# Designing a helical minibinder for Golgi SNAP receptor complex member 2

The target is Golgi SNAP receptor complex member 2: MEPLYQQTHKHVHEIQSHMGRLETADKQALHLVENEIQASIDQIFSQLERLEILSSKEPPHKRQNAKLRVDQLKYDVQHLQTALRNFQHRRCAREQQERQREELLSRTFTTNVSPAPGRGRQGLGGWAELELSTLDRSPLGV

The starting binder, 75 residues long, is: SDESARRRRERLIAEFAQLAAEIERLYREIESLLDRLDSGDEDDPRLQREVRKLQRQLNRLRERLFEVQREISAV

A model of the two together, with the target as the first chain:
């Protein structure tokens, strides 16, 4: 157990350090950094499966300490996976918004979205009412 | 406004670095305590409780670190 635990512990530590590279990476390098991190996380999950088996086979007087070690690594890896997934989700959402914005701008003359709340949606010809109020799109309850 | 956002981002980056350093320190401390537990022939419930206490602190710092990382990306 000890050699695999030390290897896995170092690996988790290295990935945590690499997570910072997501914030500083070029757009060109970003996918490489993400793929590297995901591959490392996958390898650690595999190592943890082996560690759980080995920890359960430790002598009774060491078994609780082994469990403390393995449980902490499981928490760490699950947390790293969640952090990476959240980063990827925010990036994908940003890219989708940018693509939608570019698509909208390519149809600038015929497609306008009115941001005028307040009166509801009975202005059902959305692009037809884009200028129904001059600049008064704010609520009337000043 | 751009200067305000830049200032906020700089503060978050500094907080990230501080959290990362404290997390590294806690990892080393926890591992040192676990090595002492493994080297001992007897149970040491005080040492085990200290490990669990530090692990909980580590987990709180890690959650804060990821919150800070998310905030940096949003600025």

All structures here are models, and every gain, loss or tie is an estimate from computation rather than a measurement.

## The site

The binder lays two helices against a helical face of the target. From helix 1, binder E31, D35 and D38 form salt bridges with target R69, while binder Y27 packs against target H9, H13 and D76. Helix 2 runs from target N65 and L68, past Q72, Y75 and D76, to H79, L80 and A83, where binder F66 rests.

Each candidate is made from the running best and compared with it. Mutations always refer to the binder.

## Around target N65, L68 and Y75

The first candidate, D35E/R52Q, is expected to be a weaker binder than the start. On helix 1, D35 forms a salt bridge with target R69, whereas the longer E35 hardly reaches that residue. On helix 2, Q52 rests against target L68 as the arginine did. The lost bridge is a plausible cause, though the two mutations are not tested separately.

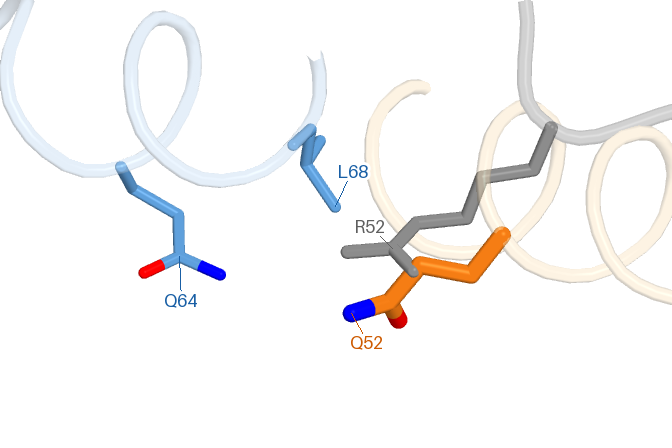
R52Q beside target Q64 and L68, with the old side chain in gray, the new one in orange and target residues in blue. In every panel, a dashed line is a polar contact in that particular model; some don't hold up in repeat predictions, and the text doesn't count them.

With Q48Y, computed binding goes up. The glutamine on helix 2 offers a hydrogen bond to target N65. Tyrosine keeps such a bond and also packs against target Q64, N65 and L68. Some helix 1 contacts fade, but the broad ring probably more than compensates by covering extra surface. Q48Y is carried into the running best.

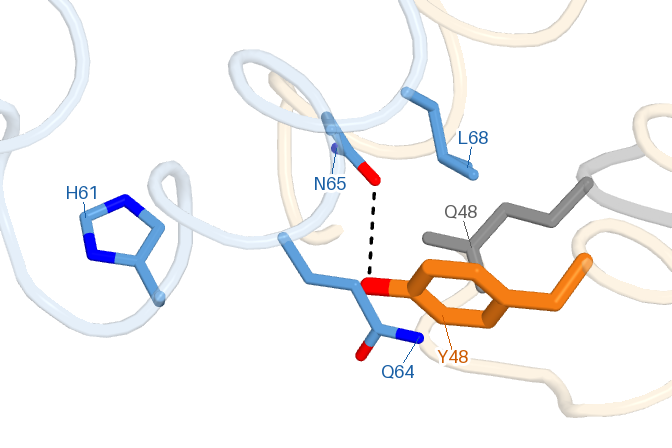
Q48Y among target H61, Q64, N65 and L68.

L37Q leaves the score essentially level and is not kept. Leucine and glutamine both lie against target N65 from helix 1, which suggests that this contact does not require a hydrophobic side chain.

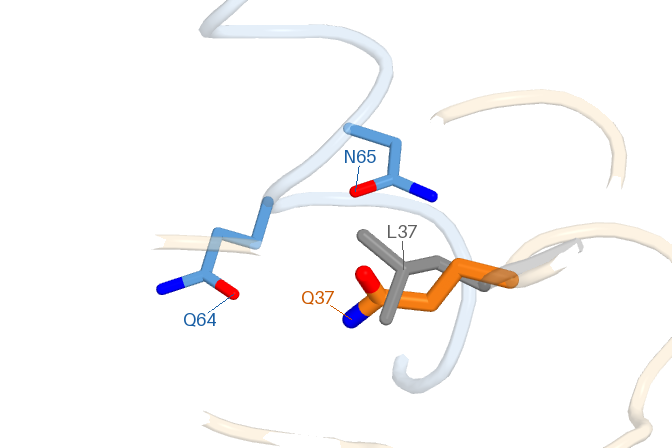
L37Q near target Q64 and N65.

N59K is predicted to diminish binding sharply. In the middle of helix 2, N59 hydrogen-bonds to target Q72 and packs against target Y75. With lysine, the complex can no longer be modelled with confidence. Losing the short amide's bond may matter, but there are no reliable new contacts to examine.

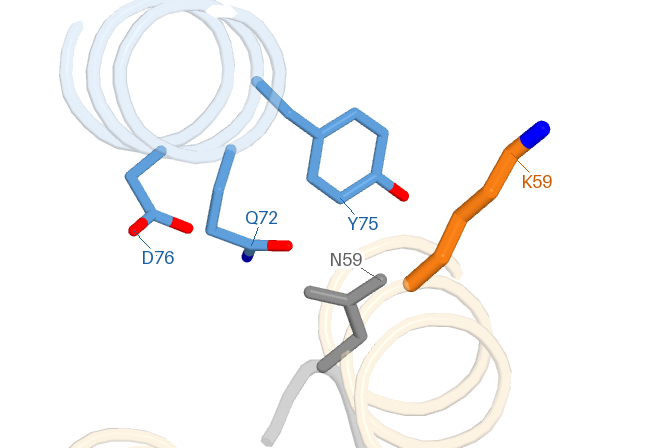
N59K with target Q72, Y75 and D76.

The L37F candidate is inferior by the score. Phenylalanine meets target N65 just as leucine does, and binder L34 even gains a backbone hydrogen bond to that residue. The contacts do not explain the decline, though a rigid ring may be awkward in this space.

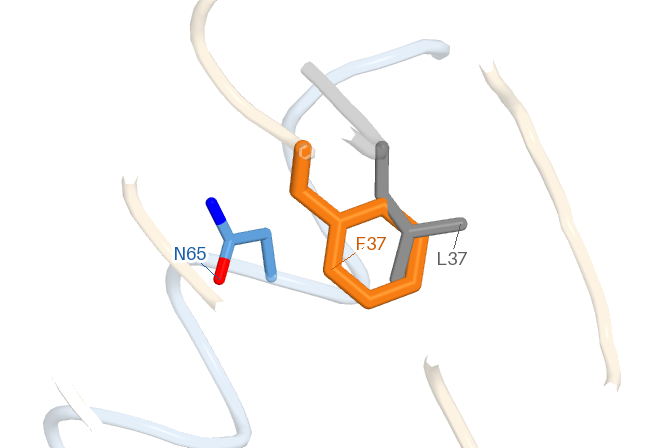
L37F next to target N65.

## Along helix 1

E24K makes no appreciable difference to computed binding. Binder E24 only grazes target H13, while lysine packs against it. Neither the closer contact nor the reversed charge brings a net benefit, so glutamate stays.

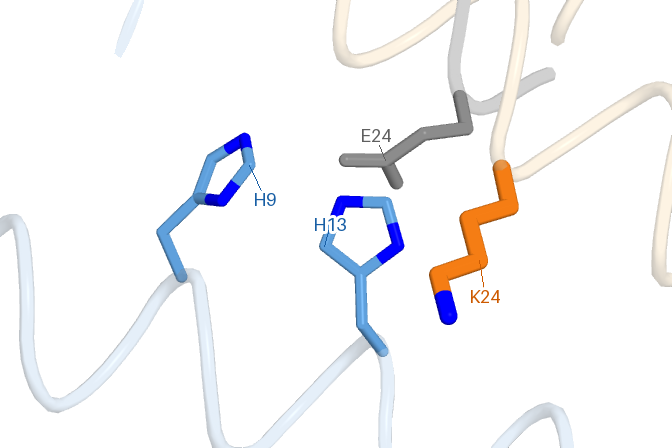
E24K facing target H9 and H13.

R9W is expected to bind about as well as the running best. Neither arginine nor tryptophan at this early helix 1 position holds a consistent contact with the target, so the large ring appears to have nothing to bury itself against.

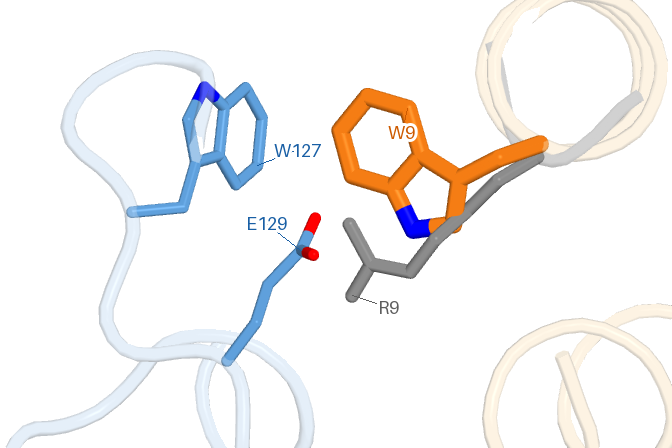
R9W with target W127 and E129, the old binder overlaid on the new pose.

Computed binding goes down with L37I. Leucine packs against target N65, but its isomer makes only glancing contact. Isoleucine branches close to the backbone, which may hold its bulk away from the target. Taken with the glutamine and phenylalanine results, this suggests that shape matters more than hydrophobicity at binder position 37.

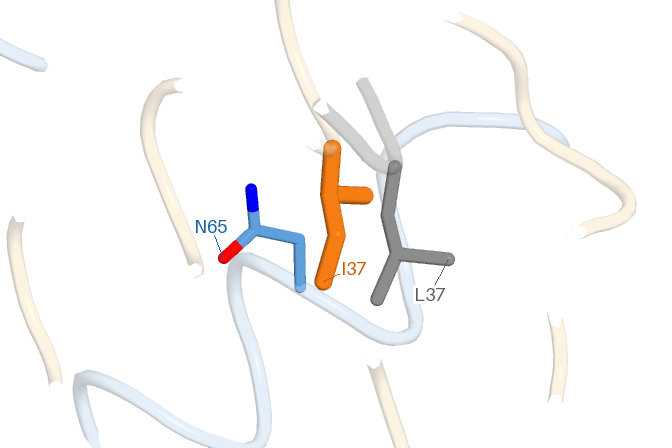
L37I next to target N65.

E31H/Q55H is inferior by the score. Binder E31 loses its salt bridge with target R69, and the histidine instead hydrogen-bonds to target Y5 and packs against Y5 and H9. On helix 2, H55 touches target L68 and Q72 but lacks the glutamine's hydrogen bond to the L68 backbone. The new contacts seem a poor exchange for the old ones, although either mutation could be responsible.

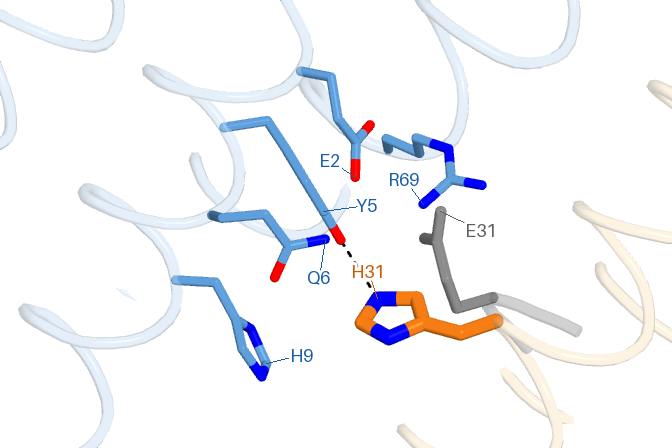
E31H among target E2, Y5, Q6, H9 and R69.

## Along helix 2

For R70W, the prediction is essentially unchanged. Binder R70 lies against target R90, bringing like charges together. Tryptophan removes that pairing and packs against both N86 and R90 of the target. This looks favorable chemically, yet the contacts give no clue why no gain follows, and arginine stays.

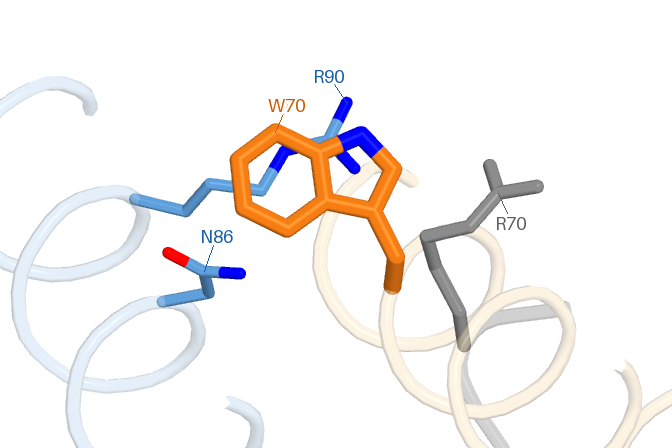
R70W beside target N86 and R90.

N59G is expected to be a far weaker binder, and its placement on the target becomes uncertain. Glycine has no side chain to bond with target Q72 or lean on target Y75, and it tends to destabilize helices. Since lysine also fares badly, the asparagine's particular interactions probably matter in this version of the interface.

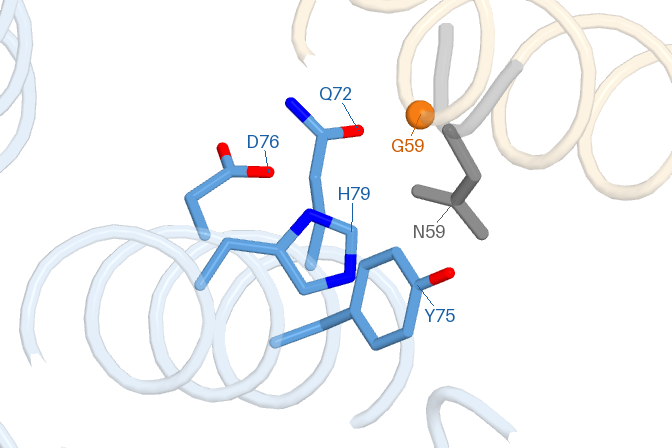
N59G with target Q72, Y75, D76 and H79.

With Y48P, computed binding drops steeply. The tyrosine's packing against target Q64, N65 and L68 disappears, along with its hydrogen bond to N65, and the binder shifts position. Proline makes no lasting contact in their place. It also lacks a backbone NH, so it may distort helix 2.

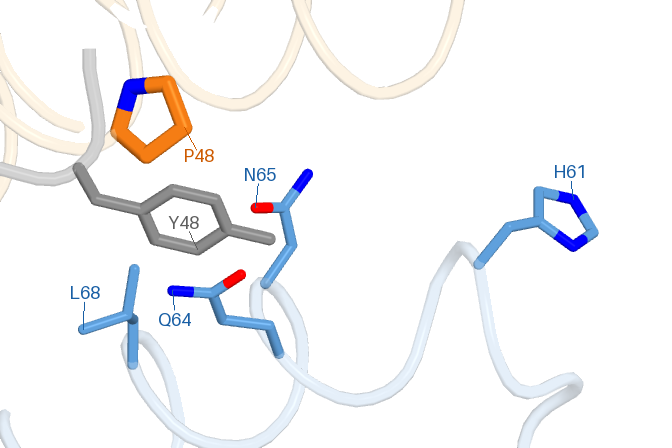
Y48P among target H61, Q64, N65 and L68.

## The two ends of helix 1

D38E is predicted to diminish binding. Both acids form a salt bridge with target R69 and a hydrogen bond with target N65. The longer glutamate, however, trades packing on target K62 for packing on N65 and comes close to target E2. Repulsion from E2 is a possible cost, which shows why conserving charge does not guarantee a neutral mutation.

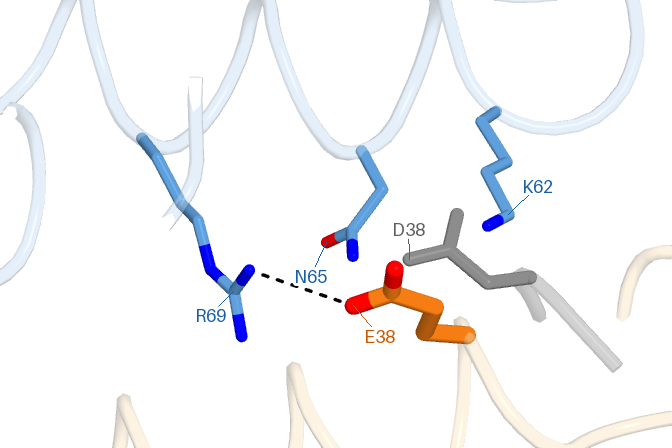
D38E with target K62, N65 and R69.

R8E neither boosts nor diminishes predicted binding to any clear degree. Binder position 8 has no regular partner on the target with either residue, which probably explains why reversing its charge is tolerated. The running best still carries only Q48Y.

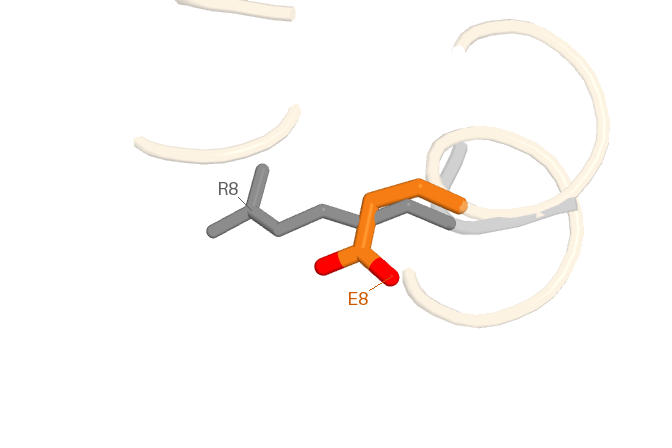
R8E with the old binder overlaid on the new pose, and no target residue near enough to be drawn.

## Around target D76 and M19

The L58R candidate is superior by the score. Leucine on helix 2 packs against target Q72, whereas arginine reaches target D76 and forms a salt bridge. Nearby bonds rearrange: binder Y27 gives up its hydrogen bond to D76 and makes one to target Q6, and binder Q55 lets go of the target L68 backbone. Pairing with the acid is the likeliest source of the gain. L58R joins Q48Y in the running best.

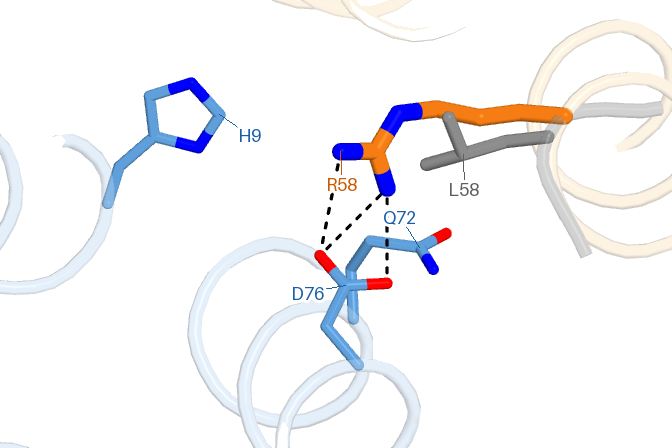
L58R with target H9, Q72 and D76.

R62V/Q69M, both on helix 2, is predicted to boost binding. Binder R62 has a hydrogen bond to target Q16 and a salt bridge with target D76. Valine gives up both but still packs against target Y75 and H79. Binder Q69 touches target M19 and bonds to its backbone, while methionine drops that bond and spreads across target M19, L22, E23 and F87.

A flexible nonpolar chain suits this largely hydrophobic patch, and R62 may be dispensable now that binder R58 pairs with D76. Neither mutation can be credited alone. Both enter the running best, in which binder N59 no longer hydrogen-bonds to target Q72.

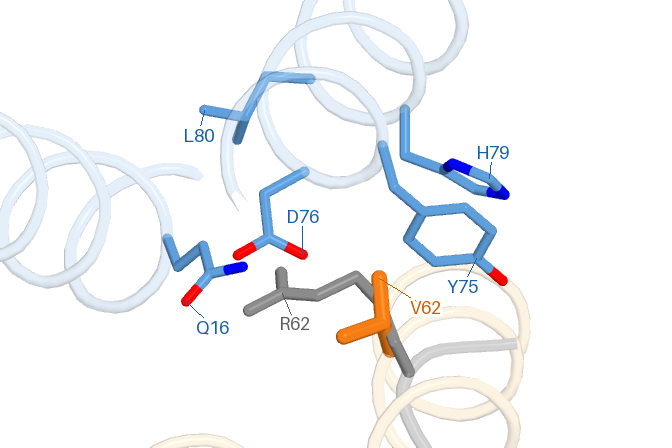
R62V among target Q16, Y75, D76, H79 and L80.

## Facing target Q64, S17 and Y75

Y48R is expected to be a weaker binder. Like tyrosine in this design, arginine hydrogen-bonds to target Q64 and packs against Q64 and L68, and it adds a bond to target N65. Binder R52, however, loses its contact with L68. The extra bond does not rescue the score, perhaps because a flat, rigid ring covers this surface better than a flexible chain.

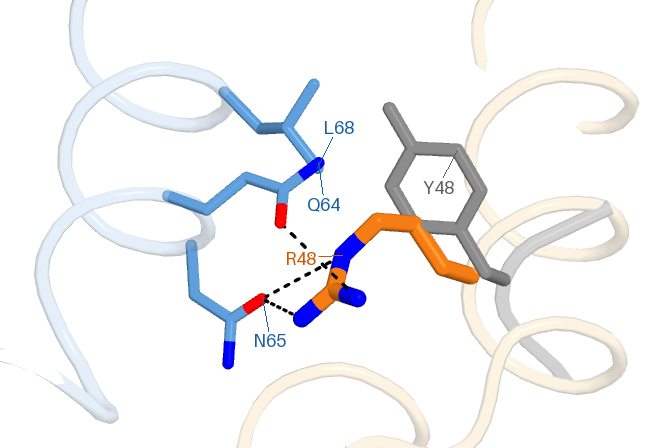
Y48R with target Q64, N65 and L68.

A20G scores about the same as the running best and is not adopted. On helix 1, alanine only brushes target H13 and S17, and glycine still brushes H13. The methyl group seems to contribute little.

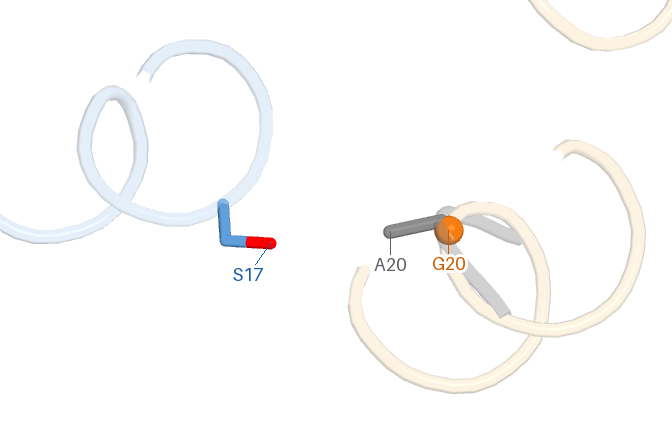
A20G near target S17.

Computed binding holds steady with N59R, so asparagine stays. Both residues pack against target Y75 and hydrogen-bond to it through their backbone. The earlier lysine result therefore cannot be read as a general ban on long, positive side chains. One possible explanation is that the asparagine's bond to target Q72 is already gone, leaving less to lose. Lysine and glycine are not retested in this setting.

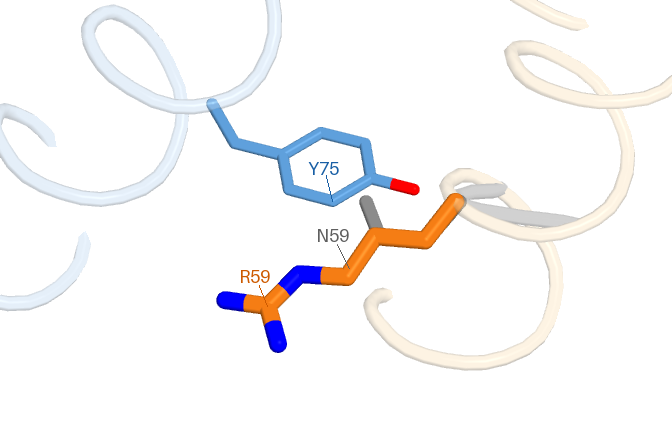
N59R against target Y75.

## The whole interface

The best design overall carries Q48Y/L58R/R62V/Q69M. It is expected to be a much stronger binder than the start, and its interface is modelled with confidence.

Its sequence is: SDESARRRRERLIAEFAQLAAEIERLYREIESLLDRLDSGDEDDPRLYREVRKLQRQRNRLVERLFEVMREISAV

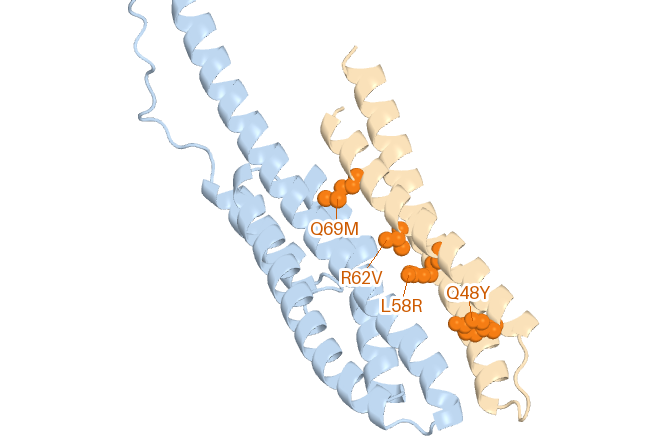
The final complex, with the target in pale blue, the binder in pale orange and the side chains that differ from the start as orange spheres.

On helix 2, the predictions favor tyrosine at binder position 48 to cover target Q64 and L68, and arginine at 58 to pair with target D76. They also favor, as a pair, a small hydrophobic residue at 62 and methionine at 69, which reaches target M19, L22 and F87. Between them, the unmutated binder F66 packs against target M19, H79, L80 and A83. Binder position 59 lies against target Y75, where asparagine serves throughout and arginine is tolerated in the final setting.

On helix 1, the predictions favor keeping binder E31, D35 and D38 around target R69, with leucine or glutamine at 37 beside target N65. They argue against lengthening D38 and against phenylalanine or isoleucine at 37. On helix 2, they disfavor proline or arginine at 48, and lysine or glycine at 59, at least while its asparagine bonds to target Q72. The mutations tried at binder positions 8, 9, 20, 24 and 70 leave computed binding about where it was.